The target was a LysR family transcriptional regulator from Gammaproteobacteria, possibly a single domain of the full protein. Its modelled binding site was largely helical, with a patch of mostly nonpolar strand residues to one side.

Target sequence: MQHELSAISIFVTVVEAGSFVKAAEQLHLTRSAISKNIARLEDQLGVALFKRTTRSLSMTDEGALFYEHSRRALSEISVHDKFHRTLILSGFCLLKIAKIS

Starting antibody Fv: VH: DVQLQESGPSLVKPSQTLSLTCSVTGDSINFMFWSWIRKFPGNRLEYMGYVFANGRTNYNPSLKSRISITRDTSKNQYYLDLNSVTTEDTATYYCANIINGYWGQGTLVTVSA VL: DIVLTQSPATLSVTPGNSVSLSCRASQSIYLNLHWYQQKSHESPRLLIKAYGIRVSGIPSRFSGSGSGTDFTLSINSVETEDFGMYFCQQNYYTPYTFGGGTKLEIK

In silico complex, binder last:
Amino acid sequence: MQHELSAISIFVTVVEAGSFVKAAEQLHLTRSAISKNIARLEDQLGVALFKRTTRSLSMTDEGALFYEHSRRALSEISVHDKFHRTLILSGFCLLKIAKIS
Amino acid sequence: DVQLQESGPSLVKPSQTLSLTCSVTGDSINFMFWSWIRKFPGNRLEYMGYVFANGRTNYNPSLKSRISITRDTSKNQYYLDLNSVTTEDTATYYCANIINGYWGQGTLVTVSA
Amino acid sequence: DIVLTQSPATLSVTPGNSVSLSCRASQSIYLNLHWYQQKSHESPRLLIKAYGIRVSGIPSRFSGSGSGTDFTLSINSVETEDFGMYFCQQNYYTPYTFGGGTKLEIK
């Protein structure tokens, strides 16, 4: 559960920073750690969040939808997260994404 | 650093289409939301719409049938087309990434006969 | 549409004094409230994102507080460069909306 929330926060940071490199700098993580967390999140969701080619990285439709829900959920968790309510809200967020796709 | 620059005409006649370009440097438009916002005389700001990194758009319902926001990722540019303008569309137009707070310098577009 | 109501419309202050600007949302937007400053002939400048996160490079005299429907921008010890328009903006649901603004002017 903590790993899922960390992976969601990493994903949101990547999207907002515009690159894995910039997100790694902001989070004080390696690019490899960023990539592993994103891959884990994609496995858990059963969908790809990014398209990667030799020259570029872009978001999938599922990635864009997941970002929209994830940033709202993180905002809601930040207001209410005093007793580890993160676990409950992360579950609701993942369920919403699964029902939409 | 990320920079946004609006370009296009400063004067448009009623009933014509207002077309603007936003050129983005220092970041890729393949990520995030890229928006158009306008500021009317009297300091009222209006969100017009965005194009998201995947090409999806969202438009303010008040503009729905008149607005089109498109992009060209090879040029790292995105565009505003506003159809059938009237004098009430006179405003300063900004391109912006609202989430990160990146804004162009703004361009005043006057709609006048 | 989520309506953001800013008050007061105009706030006159002597430099060195502190002020608070109010923004109220027509429904809960949790933390999704951002504050912008716009001076004459300049682009809007993001000061505070997500209710209370000060953007890098913004002086510490600016702070944001609140959640849900009631939000406040505080400016401690106003400086002459702070005069101008202040807008709140929400990005919880589309269409994203701005408040009507508060003009901060010298008393």

Residues are numbered sequentially along each chain, not by an antibody scheme. Those marked VH or VL belong to the binder, and all others to the target. The structures and binding effects described here all came from a structure prediction model, and none was measured at the bench.

In the starting model, the VH loops lay over Val15, Glu16, Met59 and their surroundings, while the VL loops followed the helix bearing Arg71, Arg72 and Ser75. Each mutant was made from, and compared with, the best design so far.

The VH F52Y mutant was predicted to bind about as tightly as the starting design. VH Phe52, in CDR-H2, had rested against Met59, Ala64 and Tyr67, whereas the more polar tyrosine kept only Ala64. New contacts from VH Phe33 to Met59 and VH Phe31 to Ser58 may have compensated. The substitution was not kept.

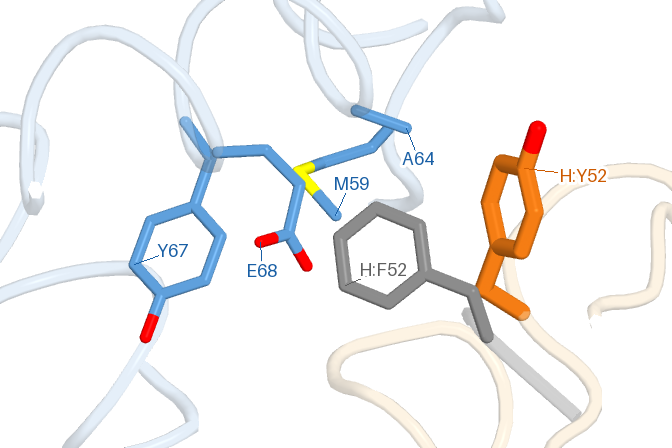
VH F52Y with target Met59, Ala64, Tyr67 and Glu68, showing the old side chain in gray, the new one in orange and target residues in blue. Throughout, dashed lines are the polar contacts of just the one model drawn; the text goes by what most predictions agree on, which may be fewer bonds.

For VH N54G, the predicted effect was positive. VH Asn54 had hydrogen-bonded to Asp61 and touched Ala64, while glycine only grazed Met59 and Asp61. Elsewhere, VH Met32 reached Tyr67. Room or backbone freedom in CDR-H2 may have been worth more than the lost hydrogen bond. This mutant became the best design so far.

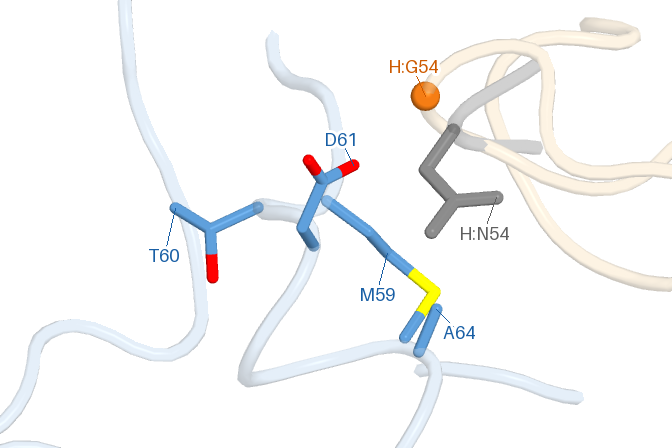
VH N54G beside target Met59, Thr60, Asp61 and Ala64.

A mutant combining VH A53I and VH R56H was predicted to bind far more weakly. VH Ala53 had sat against Met59, and VH Arg56 had brushed Asp61. The mutant could not be placed reliably on the target, so its contacts offered no explanation. A branched isoleucine might crowd Met59, but the two substitutions were not separated, and both were discarded.

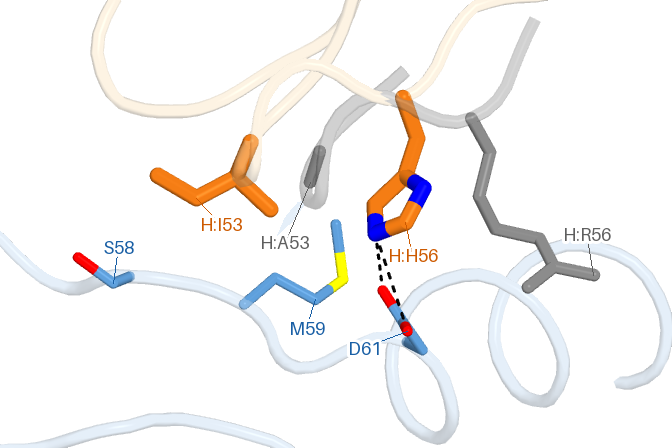
VH A53I and VH R56H with target Ser58, Met59 and Asp61.

VH F31L, in CDR-H1, had a negative predicted effect. Leucine met the same residues as phenylalanine: Gly18, Phe50, Leu57, Ser58 and Met59. Its neighbours shifted, however, with VH Asn30 losing Ser58 and VH Met32 exchanging Val15 and Tyr67 for Gly18. The shorter, branched side chain may have fitted this nonpolar patch less well, and it was not retained.

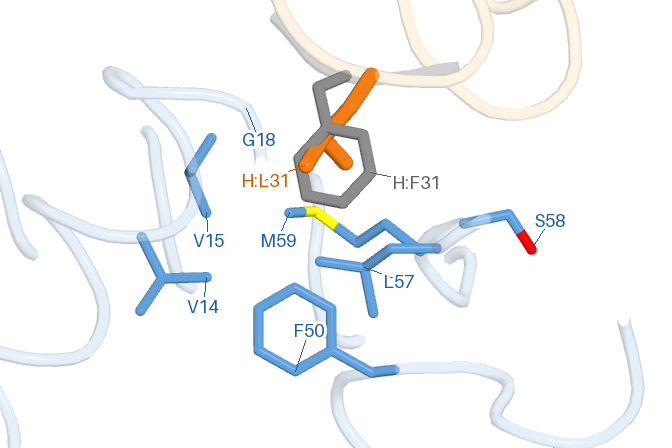
VH F31L among target Val14, Val15, Gly18, Phe50, Leu57, Ser58 and Met59.

With VH F52A and VH A53G together, the Fv was predicted to bind more tightly. Both positions gave up their packing against Met59, and removing the ring also cost close contact with Ala64 and Tyr67. In return, VH Asn30 formed a main-chain hydrogen bond with the backbone of Met59. A slimmer CDR-H2 plausibly let the binder settle against this strand, although neither substitution could be credited alone. Both were carried forward.

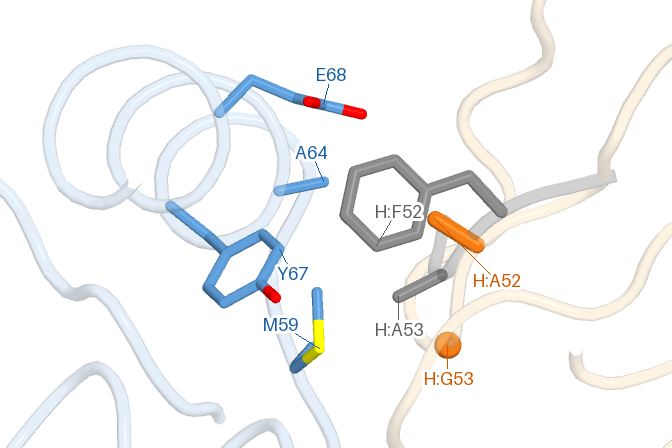
VH F52A and VH A53G with target Met59, Ala64, Tyr67 and Glu68.

The predicted effect of VH F31M was positive. Methionine preserved the contacts of phenylalanine with Gly18, Phe50, Leu57 and Ser58, regained Met59 and extended to Val14. Across the interface, VL Leu31 and VL Tyr51 picked up Ser78. Given the earlier leucine result, the patch seemed to reward reach and flexibility beyond simple hydrophobicity, though CDR-H2 had changed in between. The substitution joined the best design so far.

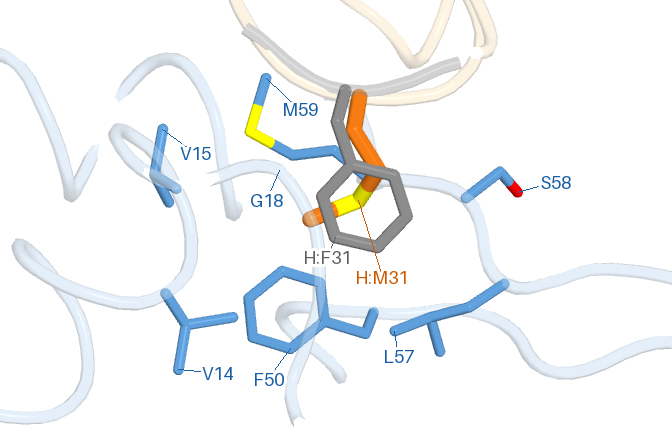
VH F31M among target Val14, Val15, Gly18, Phe50, Leu57, Ser58 and Met59.

VL N91D, in CDR-L3, left predicted binding essentially unchanged. Aspartate retained the hydrogen bond from its backbone to Arg71 and added packing and a salt bridge with the same residue. The cost of stripping water from the charges may have cancelled their attraction. Asparagine stayed.

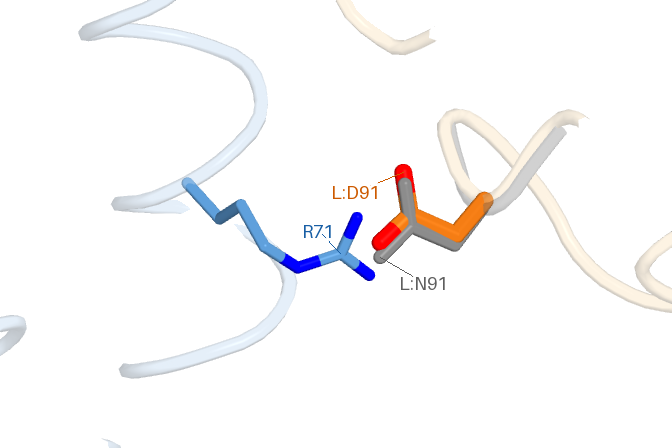
VL N91D next to target Arg71.

The VH Y50D mutant was predicted to bind more weakly. In the best design so far, VH Tyr50 hydrogen-bonded to Glu68, but aspartate found no lasting partner. It was probably too short, and its charge ill suited to a glutamate. VL Tyr51 also lost its hold on Ser75 and Ser78. The mutant was dropped.

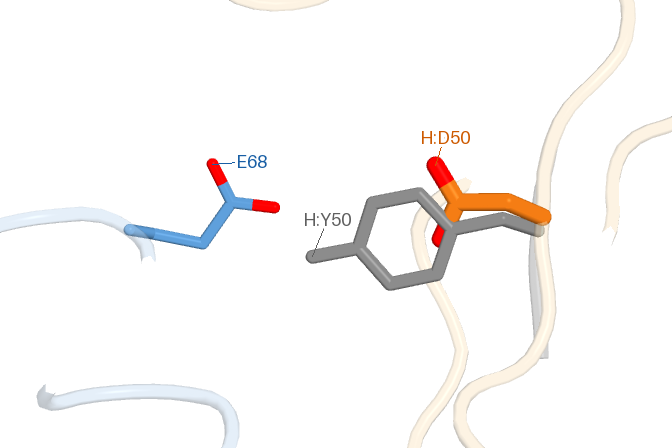
VH Y50D with target Glu68.

For VH G55T, the predicted effect was neutral. Glycine had scarcely reached Asp61, whereas threonine hydrogen-bonded to it through both backbone and side chain. Meanwhile, the backbone of VH Gly54 gave up a hydrogen bond with Met59 for one with Asp61, suggesting that one anchor had been traded for another. Threonine was not adopted.

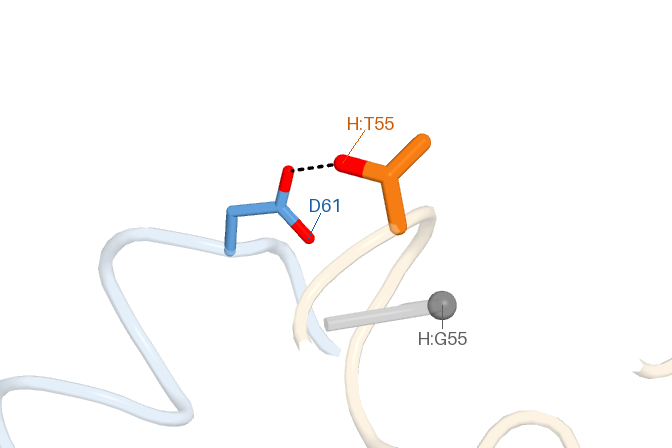
VH G55T beside target Asp61.

Predicted binding was also about the same after VL N32D, in CDR-L1. Aspartate maintained the hydrogen bond that asparagine had made to Ser75 and added a salt bridge to Arg71. As at VL position 91, pairing a charge with this arginine brought no evident benefit, and the substitution was set aside.

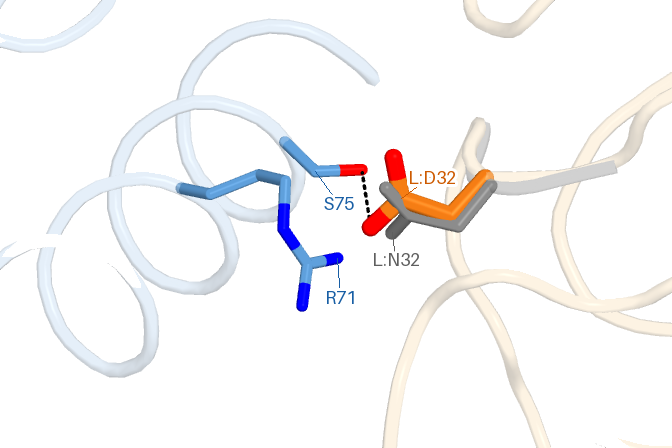
VL N32D with target Arg71 and Ser75.

VL Y92M had a negative predicted effect. The tyrosine had lain along Arg72 and hydrogen-bonded to Glu76. Methionine still touched Arg72 and bonded to it through the backbone, but had no hydroxyl to offer Glu76, a likely reason for the decline. The VL Tyr51 contacts with Ser75 and Ser78 disappeared again. VL Tyr92 was retained.

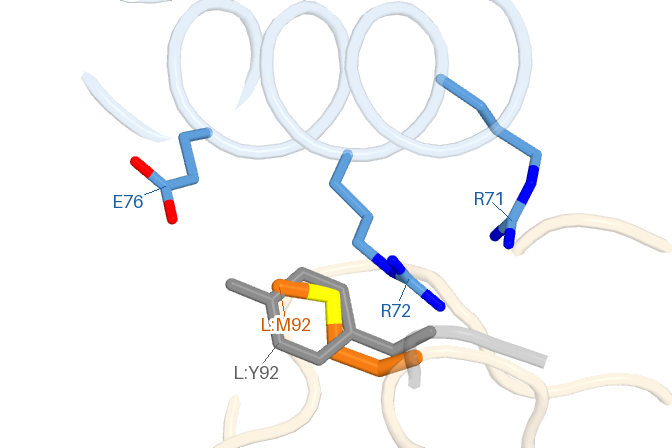
VL Y92M with target Arg71, Arg72 and Glu76.

The double mutant VH R56H and VH I99H was predicted to bind more weakly. By this stage VH Arg56 lay across Asp61, Ala64 and Leu65, with a hydrogen bond from its backbone to Asp61; histidine kept only Ala64 and Leu65. In CDR-H3, replacing VH Ile99 preserved the contact with Tyr67 but lost Glu16. VL Tyr51 disengaged as well. This mutant alone could not show which substitution was responsible, and neither was kept.

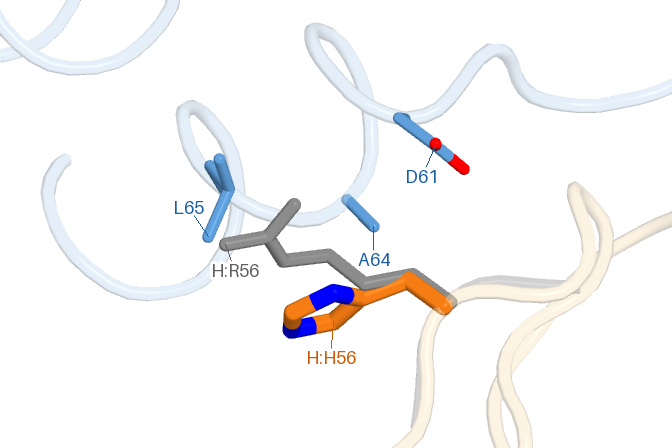
VH R56H with target Asp61, Ala64 and Leu65.

For VL Y96R, the predicted effect was negative. The tyrosine hydroxyl, able both to donate and to accept hydrogen bonds, had linked Glu68 and Arg71. Arginine formed a salt bridge with Glu68 but brought its positive charge close to Arg71, and repulsion probably outweighed the gain. VL Tyr93 also lost Arg72, and VH Met31 lost Val14. The substitution was rejected.

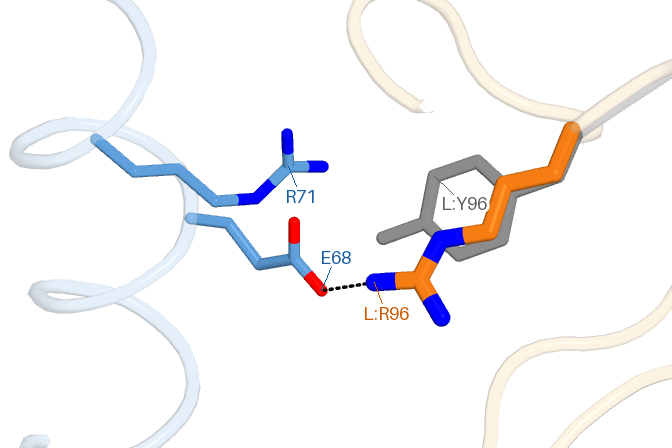
VL Y96R with target Glu68 and Arg71.

VL Y51D, in CDR-L2, made no appreciable difference to predicted binding. Tyrosine had hydrogen-bonded to the Ser75 backbone and leaned on Ser75 and Ser78, while aspartate made no persistent contact. These interactions therefore appeared dispensable, making their loss an unlikely explanation for the earlier declines. The best design so far was unchanged.

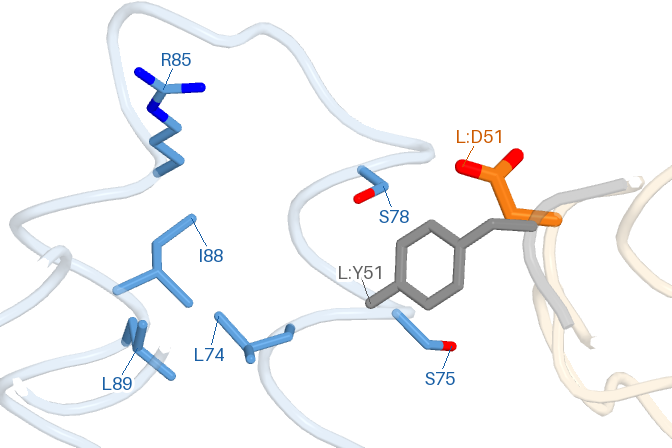
VL Y51D with target Leu74, Ser75, Ser78, Arg85, Ile88 and Leu89.

Combining VH I99H with VL N32D had a neutral predicted effect. The histidine again kept Tyr67 and lost Glu16, and the aspartate again added a salt bridge to Arg71. Since VL N32D alone had been neutral, VH His99 seemed tolerated, which pointed indirectly to VH R56H as the liability when the two histidines were paired. Neither substitution was carried forward.

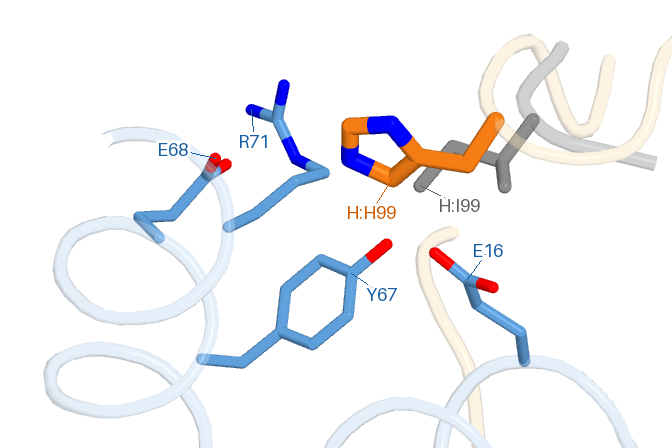
VH I99H with target Glu16, Tyr67, Glu68 and Arg71.

The mutant bearing VH G55T and VL N91D was predicted to bind about as tightly as the best design so far. Threonine again bonded to Asp61 while VH Gly54 released Met59, and aspartate again paired with Arg71. Two individually neutral substitutions thus remained neutral together despite their added polar contacts, and both were left out.

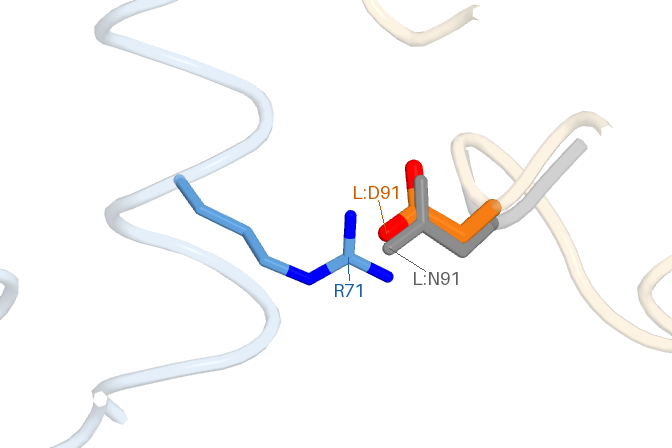
VL N91D beside target Arg71.

The best design overall carried VH F31M, F52A, A53G and N54G, with VL unaltered. It was predicted to bind far more tightly than the starting Fv, and its interface was modelled with confidence.

Final sequence: VH: DVQLQESGPSLVKPSQTLSLTCSVTGDSINMMFWSWIRKFPGNRLEYMGYVAGGGRTNYNPSLKSRISITRDTSKNQYYLDLNSVTTEDTATYYCANIINGYWGQGTLVTVSA VL: DIVLTQSPATLSVTPGNSVSLSCRASQSIYLNLHWYQQKSHESPRLLIKAYGIRVSGIPSRFSGSGSGTDFTLSINSVETEDFGMYFCQQNYYTPYTFGGGTKLEIK

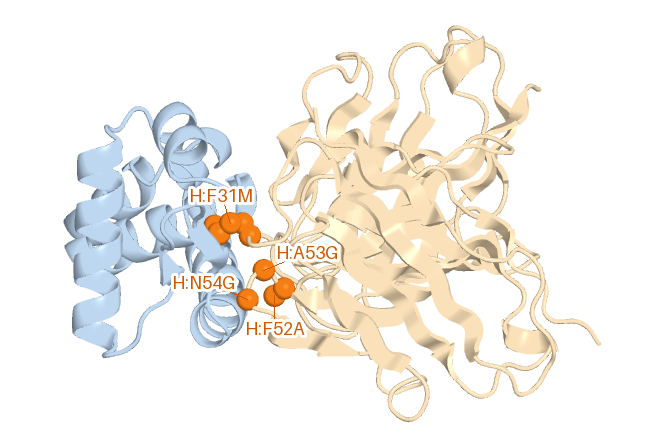
The whole final complex, with the target in pale blue, the binder in pale orange and side chains that differ from the start as orange spheres.

Taken together, the predictions favored a long, flexible, nonpolar side chain at VH position 31, where methionine reached Val14, Phe50, Leu57 and Met59. They also favored very small residues across VH positions 52 to 54, which apparently allowed VH Asn30 and VH Gly54 to pair with the Met59 backbone. Arginine was probably worth keeping at VH position 56, over Asp61, Ala64 and Leu65. Along the charged helix, tyrosines were preferred for their hydrogen bonds: VH Tyr50 to Glu68, VL Tyr96 to Glu68 and Arg71, and VL Tyr92 to Glu76. Other contacts, including VH Asp27 with Lys22 and VH Phe33 with Val15, Met59, Ala64 and Tyr67, were never tested by substitution.

The predictions argued against leucine at VH position 31, bulk at the tip of CDR-H2, an acid facing Glu68 and a positive charge beside Arg71. Extra salt bridges to Arg71 and hydrogen bonds to Asp61 brought no clear advantage, so at this site they appeared to favor a better fit of shape over additional polar contacts.